Interviewer: A phenylalanine juts from a helix of this target, a bacterial acyl-CoA-binding protein (ACBP). The target sequence is: MVTDQEFQQAVSQSQQLSKRPSNEELLKLYALYKQATEGDVKGERPGGFDFKAMAKYGAWEEQKGKSAEQAKQEYVALVSGLQQRLG

The starting minibinder is: MEEILKWLENAEIKNIEDAEKYLEVVARFVVELAKNGGSKEIFEKVYPILKEKFEKYIKRVEEEGKAITEEFDDVSIEYDYLLKVLKKLINQ

The two are predicted to dock like this:
């Protein structure tokens, strides 16, 4: 399906968009990247006032159960759509 | 109490370091107030102050046309989450 080269190219392209994606889209890119490269969410759920960590953990948690292959495919597709809309 | 609200109103967010500090101060205040019984009235005062200050900063960064950094994405994400927390606390 998606080669490692295609995935890594999408990662590079996500960092070169002309306009900024929404925060929801940024979190989804993060989450799919983590699912693709590290698998299901792991580590302690962050607490206290570290809201950035909480948001990232929650987004990664939403991807739980996806295979690395599926997460890579979704990542590439998301970046492709962002490139068409945001350049 | 009134000292922190004055600080929030008067602080200026000029750069990423200011933004990170501003969010830390607000987050600590909100969490500590919630732990001590909370106050819908105070959360309702904090919400528009935070929103006005941070939206002004975000708009300025976007208008400057500089490359978007991971640090900016991180503070923007944290800001959204903090607004959601405040809204939830207000509506309890």
């Amino acid at each position: 399906m998606v080669t490692d080269q295609e995935f890594q190219q999408a990662v590079s392209q996500s960092q070169q968009l002309s306009k900024r994606p929404s925060n929801e889209e940024l979190l989804k890119l993060y989450a799919l990247y983590k699912q693709a490269t590290e698998g299901d969410v792991k580590g302690e759920r962050p607490g206290g006032f570290d809201f950035k960590a909480m948001a990232k953990y929650g987004a990664w948690e939403e991807q739980k159960g996806k295979s690395a292959e599926q997460a890579k495919q979704e990542y590439v597709a998301l970046v492709s759509g962002l490139q068409q809309r945001l350049g | 109490m009134e000292e922190i609200l004055k600080w929030l109103e008067n602080a200026e967010i000029k750069n990423i370091e200011d933004a990170e500090k501003y969010l830390e101060v607000v987050a600590r205040f909100v969490v500590e107030l919630a732990k001590n019984g909370g106050s819908k009235e105070i959360f309702e005062k904090v919400y528009p102050i935070l929103k006005e200050k941070f939206e002004k900063y975000i708009k300025r960064v976007e208008e400057e046309g500089k490359a978007i950094t991971e640090e900016f994405d991180d503070v923007s994400i944290e800001y959204d989450y903090l607004l959601k927390v405040l809204k939830k606390l207000i509506n309890q």

How do they meet?

Designer: The structures and effects here all come from computation, and no experiment confirms them. That phenylalanine, the target's Phe51, touches the binder's Ala27 and Val31 on helix 2, and Glu78, Tyr81, Leu82 and Val85 on helix 4. Helix 4 also reaches the target's Arg20, Asn23, Lys52 and Lys56.

Interviewer: Suppose the starting binder acquires Val31→Gly, Ile77→Val and Glu78→Asp. Which way would binding move?

Designer: Sharply downward, by prediction. Val31 lies against the target's Phe49 and Phe51, Ile77 against Asn23 and Leu27, and Glu78 against Phe51 and Lys52. Shortening all three probably removes too much packing surface, but this candidate has no reliable pose to inspect.

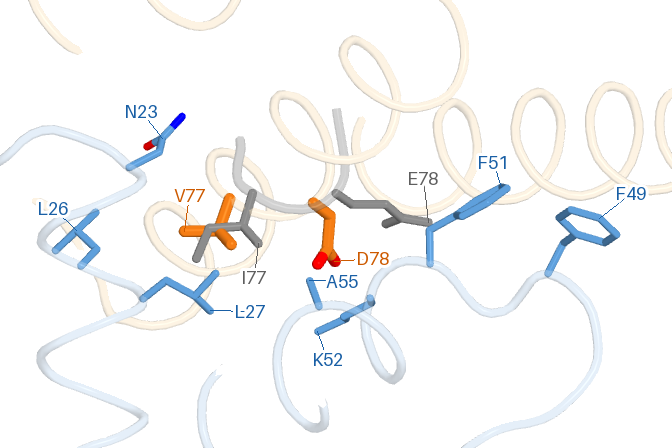
Ile77→Val and Glu78→Asp near the target's Asn23, Leu27, Phe51 and Lys52, with old side chains gray, new ones orange and target residues blue. Only one of the repeated predictions is pictured each time, with dashes for its possible hydrogen bonds; the text goes by what most predictions agree on, which may be fewer bonds.

Interviewer: Would Glu78→Val with Leu82→Ser bind any differently from the start?

Designer: Yes, more weakly, as modelled. Both positions still touch the target's Phe51, but a small polar serine probably covers the ring less well than leucine. The pose also shifts, bringing the binder's Glu20 near the target's like-charged Asp50.

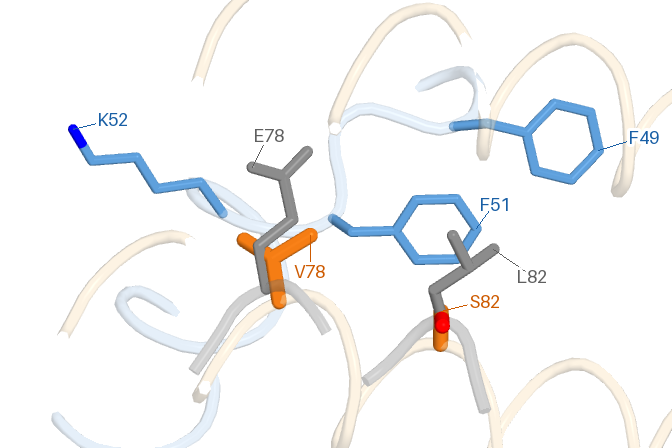
Glu78→Val and Leu82→Ser beside the target's Phe49, Phe51 and Lys52.

Interviewer: How does binding shift, if at all, with Ile68→Phe and Phe72→Tyr?

Designer: Predicted binding shifts upward. Ile68, in a binder loop, reaches only the target's Arg20, whereas Phe68 spreads across Ser18, Lys19 and Arg20. Tyr72 keeps its predecessor's contact with Arg20. Aromatic faces suit long lysine and arginine side chains, which may outweigh the lost hydrogen bond from the binder's Ser76 to Arg20. Both substitutions carry forward as the best design so far.

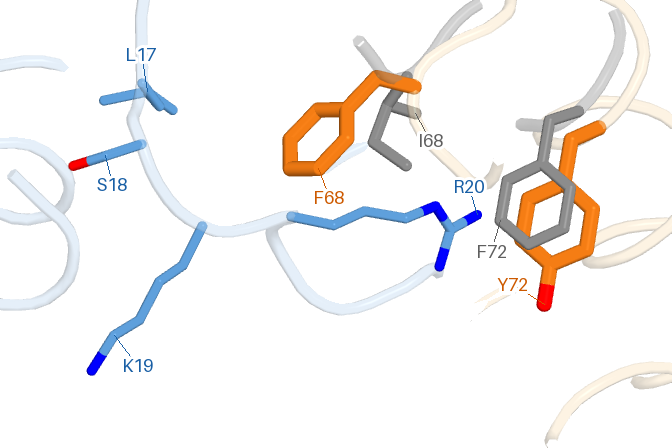
Ile68→Phe and Phe72→Tyr beside the target's Ser18, Lys19 and Arg20.

Interviewer: If that design takes Phe68→Asp and Tyr72→Glu, where does binding go?

Designer: Downward, the prediction says. Asp68 only grazes the target's Arg20, and Glu72 makes no lasting contact. Acids might seem natural partners for a basic loop, but these form no salt bridge and give up the rings' packing.

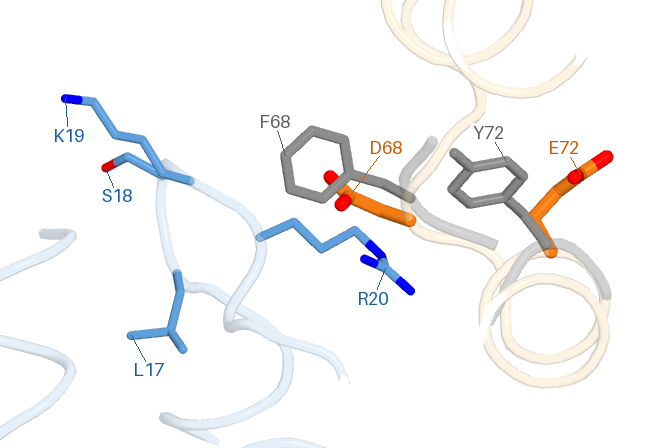
Phe68→Asp and Tyr72→Glu near the target's Ser18, Lys19 and Arg20.

Interviewer: Would Val26→Thr, Phe54→Met and Glu78→Thr make a difference?

Designer: Yes, the computed binding is stronger. The binder's positions 26 and 54 stay off the target. Thr78 only brushes the target's Phe51 and Lys52, where glutamate packed, while Ile77 gains contact with Lys52 and Val85 loses it with Phi51's ring. These contacts offer no clear explanation. All three substitutions join the best design so far.

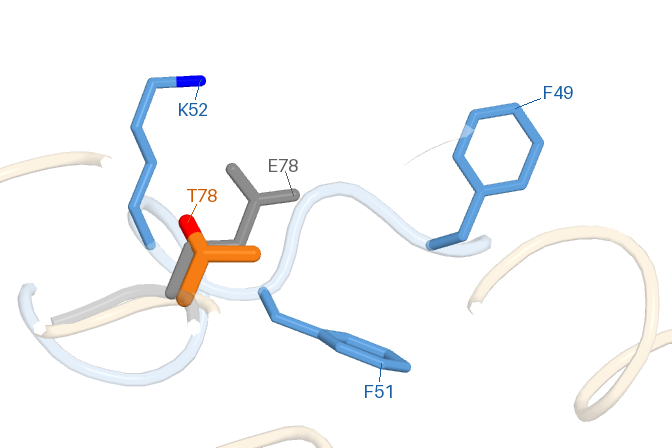
Glu78→Thr beside the target's Phe49, Phe51 and Lys52.

Interviewer: Can you tell me how binding responds to Met1→Ser with Leu50→Val?

Designer: It is predicted to rise. Neither the binder's first residue nor position 50, on helix 3, steadily touches the target before or after, so contacts cannot account for it. The pair carries forward, and this becomes the best design so far.

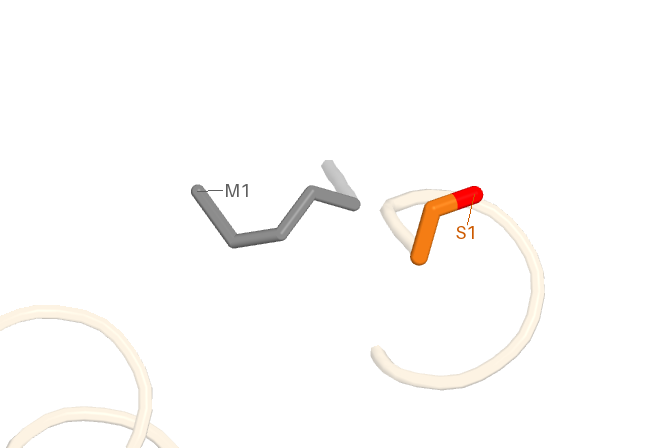
Met1→Ser, with no target residue close enough to draw.

Interviewer: Imagine adding Phe68→Tyr, Asp80→Gly and Tyr81→Phe. Which direction then?

Designer: Steeply downward, in the prediction. Phe81 retains tyrosine's contacts with the target's Phe51, Met54 and Ala55, but Tyr68 lets go of Ser18, and Gly80 cannot make aspartate's hydrogen bond to Asn23. That bond is a plausible cause, and glycine also tends to loosen a helix.

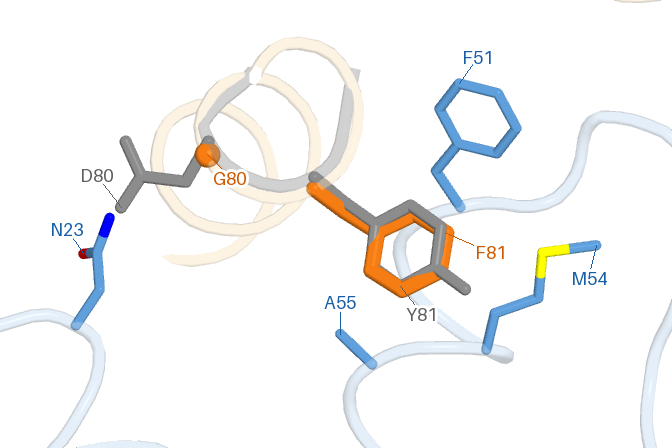
Tyr81→Phe and Asp80→Gly near the target's Asn23, Phe51, Met54 and Ala55.

Interviewer: Would Ala27→Ser, Asp80→Leu and Tyr81→Phe differ from the best design so far?

Designer: Yes, expected binding is much weaker. Ser27 and Phe81 keep the old contacts, including the target's Phe51. Leu80 rests on Asn23 and Glu24 without hydrogen bonding, and the binder's Ser76 loses a hydrogen bond to Asn23 too. That again suggests the amide needs polar partners, though both candidates also remove Tyr81's hydroxyl.

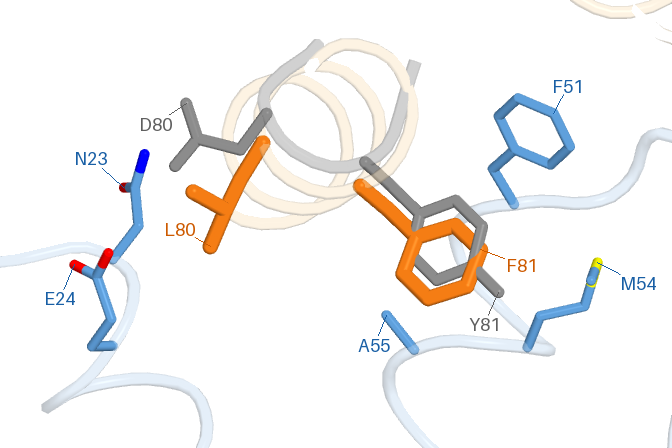
Tyr81→Phe and Asp80→Leu near the target's Asn23, Glu24, Phe51 and Met54.

Interviewer: What shift, if any, comes with Phe68→Leu, Asp73→Tyr and Ile77→Tyr?

Designer: A large downward one is predicted. Leu68 keeps only Arg20 of the target's loop. Tyr73 still touches Arg20 and Leu26, but aspartate's salt bridge to Arg20 is gone. Tyr77 trades the target's Lys52 for Leu26 and Lys56. The new contacts apparently fail to repay the lost charge pair and loop coverage.

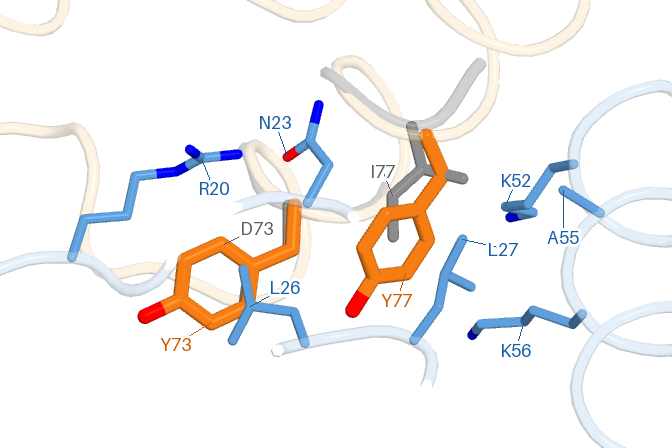
Ile77→Tyr and Asp73→Tyr near the target's Arg20, Leu26, Leu27 and Lys56.

Interviewer: Say the best design so far acquires Arg28→Gln and Tyr81→Asn. Where would binding head?

Designer: Far downward, as computed. Arg28 lies against the target's Phe49, which Gln28 no longer holds. Asn81 touches Phe51 and hydrogen bonds to its backbone, but abandons Met54 and Ala55. A new polar bond seems a poor exchange for covering these hydrophobic surfaces.

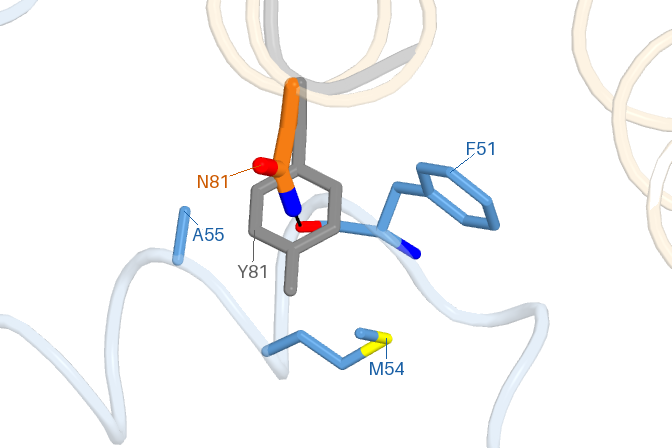
Tyr81→Asn beside the target's Phe51, Met54 and Ala55.

Interviewer: Would Ala27→Ser with Tyr79→Val alter binding?

Designer: No, the prediction is essentially unchanged. Serine touches the target's Phe51 as alanine does, and position 79 has no steady target contact either way. Ser27 thus looks tolerated, which points toward Leu80 or Phe81 in the earlier candidate containing it. The best design so far keeps Ala27 and Tyr79.

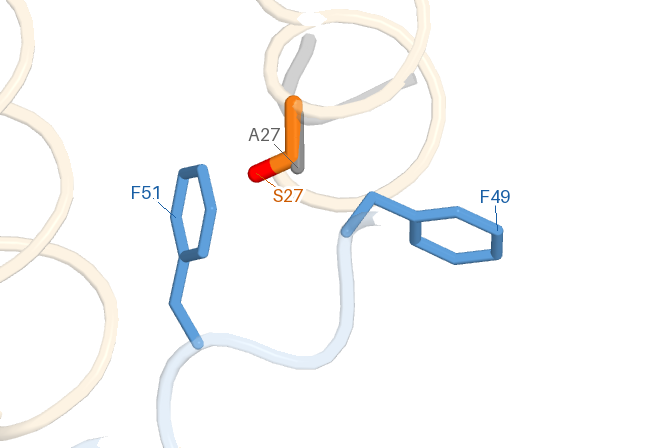
Ala27→Ser beside the target's Phe49 and Phe51.

Interviewer: Could you say how binding moves with Ala67→Ser and Val85→Tyr?

Designer: Modelled binding drops a long way. Tyr85 touches the target's Phe51, as valine can, while Ser67 loses alanine's faint contact with Arg20. More strikingly, the binder's Phe68 leaves Ser18, Lys19 and Arg20 altogether. Either the bulkier tyrosine or the altered loop could be dislodging it.

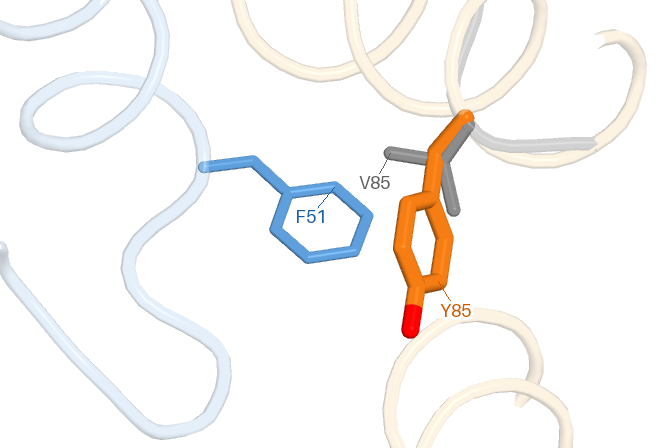
Val85→Tyr beside the target's Phe51, with the old binder laid onto the new pose.

Interviewer: With Arg28→His and Leu82→Ile in place, which way would binding go?

Designer: Downward, according to the prediction. His28 still meets the target's Phe49 and Ile82 still meets Phe51, so the contacts leave this unexplained. Arginine's reach and leucine's shape may simply fit those rings better.

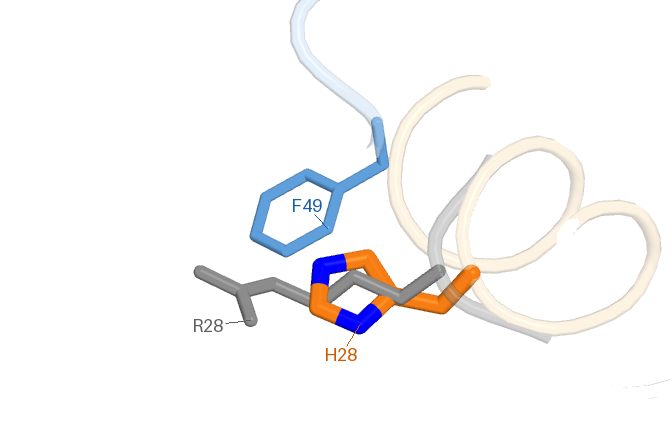
Arg28→His beside the target's Phe49.

Interviewer: Would Ser76→Lys and Tyr81→Ser change how it binds?

Designer: Yes, it is expected to bind far more weakly. Ser76 hydrogen bonds to the target's Asn23, while Lys76 hardly touches it, and the binder's Asp80 loses its bond there as well. Ser81 keeps Phe51 but cannot span Met54 and Ala55. Both the polar and hydrophobic losses probably contribute.

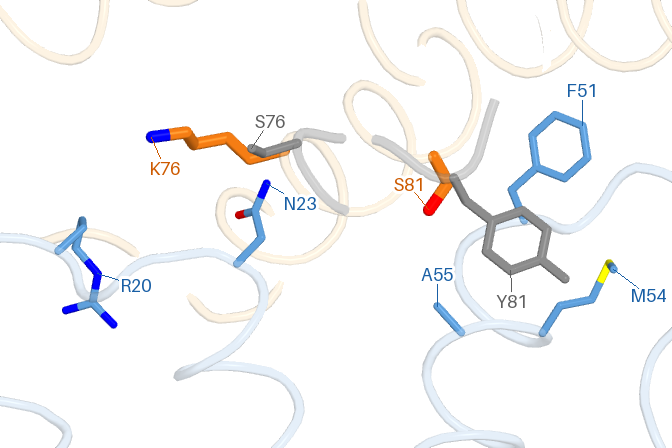
Tyr81→Ser and Ser76→Lys near the target's Asn23, Phe51, Met54 and Ala55.

Interviewer: And how does binding shift, if at all, with Ser76→Gly and Asp80→Val?

Designer: It shifts strongly downward in the prediction. Gly76 keeps only the backbone hydrogen bond with the target's Asn23, Val80 merely leans on that residue, and the binder's Ile77 loses touch with it. Tyr81 is unchanged here, which strengthens the inference that the polar pair around Asn23 matters in itself.

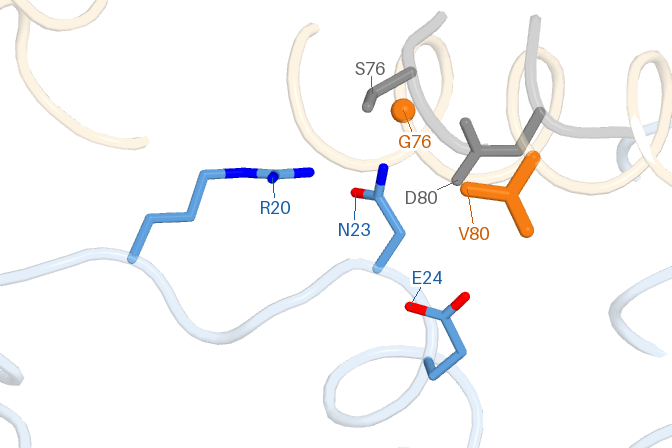
Ser76→Gly and Asp80→Val near the target's Arg20, Asn23 and Glu24.

Interviewer: Suppose it takes Arg28→Ser and Val31→Pro. What direction would you expect?

Designer: A steep predicted fall. Ser28 loses the target's Phe49, and Pro31 keeps Phe49 but loses Phe51. The binder's Val30 picks up Phe49, apparently without compensating. Proline also lacks the backbone hydrogen a helix needs, so it may distort helix 2.

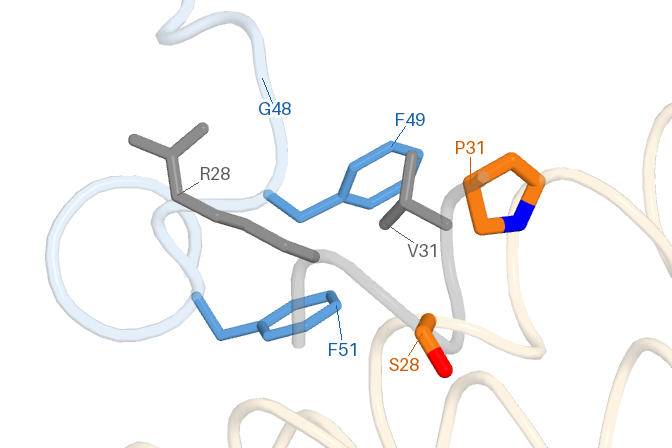
Val31→Pro and Arg28→Ser near the target's Gly48, Phe49 and Phe51.

Interviewer: Would Ala27→Val, Ser76→Glu and Ile77→Thr bind differently from the best design so far?

Designer: Yes, much more weakly by prediction, with no trustworthy pose. Valine might crowd the target's Phe51, glutamate may be too long for serine's place at Asn23, and threonine offers Leu27 and Lys52 less nonpolar surface than isoleucine. Without a pose, these remain guesses.

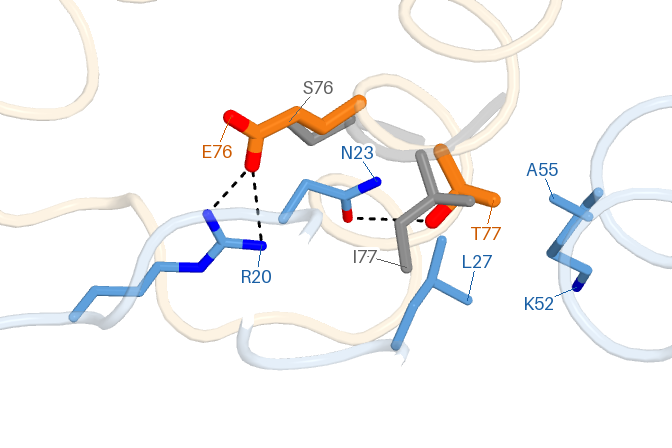
Ile77→Thr and Ser76→Glu near the target's Arg20, Asn23, Leu27 and Lys52.

Interviewer: Which design comes out best overall?

Designer: The one combining Ile68→Phe, Phe72→Tyr, Val26→Thr, Phe54→Met, Glu78→Thr, Met1→Ser and Leu50→Val. Its predicted binding is far stronger than the start's, and its interface is modelled with confidence. Its sequence is: SEEILKWLENAEIKNIEDAEKYLEVTARFVVELAKNGGSKEIFEKVYPIVKEKMEKYIKRVEEEGKAFTEEYDDVSITYDYLLKVLKKLINQ

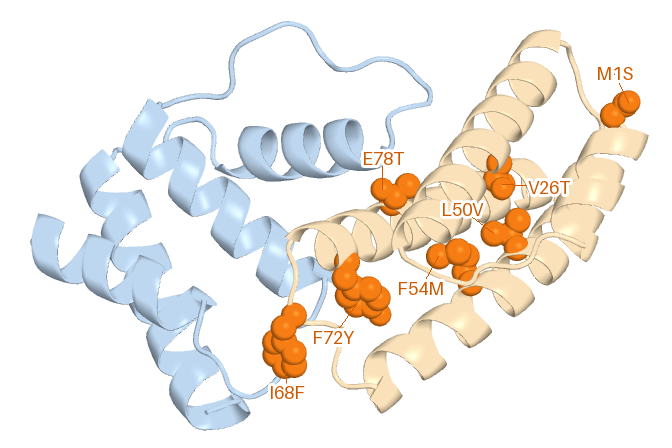
The whole final complex, with the target pale blue, the binder pale orange and side chains that differ from the start as orange spheres.

Interviewer: So what does this target want from a binder?

Designer: The predictions favor close packing around the target's Phe49 and Phe51: a small residue at binder position 27, the long Arg28, and aliphatic Val31, Leu82 and Val85. They favor Tyr81 spanning the target's Phe51, Met54 and Ala55, with Ile77 against Leu27.

On the polar side, they favor short hydrogen-bonding side chains, Ser76 and Asp80, at the target's Asn23. Asp73 and Asp74 supply salt bridges to the target's Arg20 and Lys56, and aromatic Phe68 and Tyr72 cover the loop bearing Arg20.

They disfavor acids in place of those rings, small polar residues at 81, nonpolar residues at 80, and glycine or proline at 31. Since the substitutions come in groups, each single-position preference remains an inference.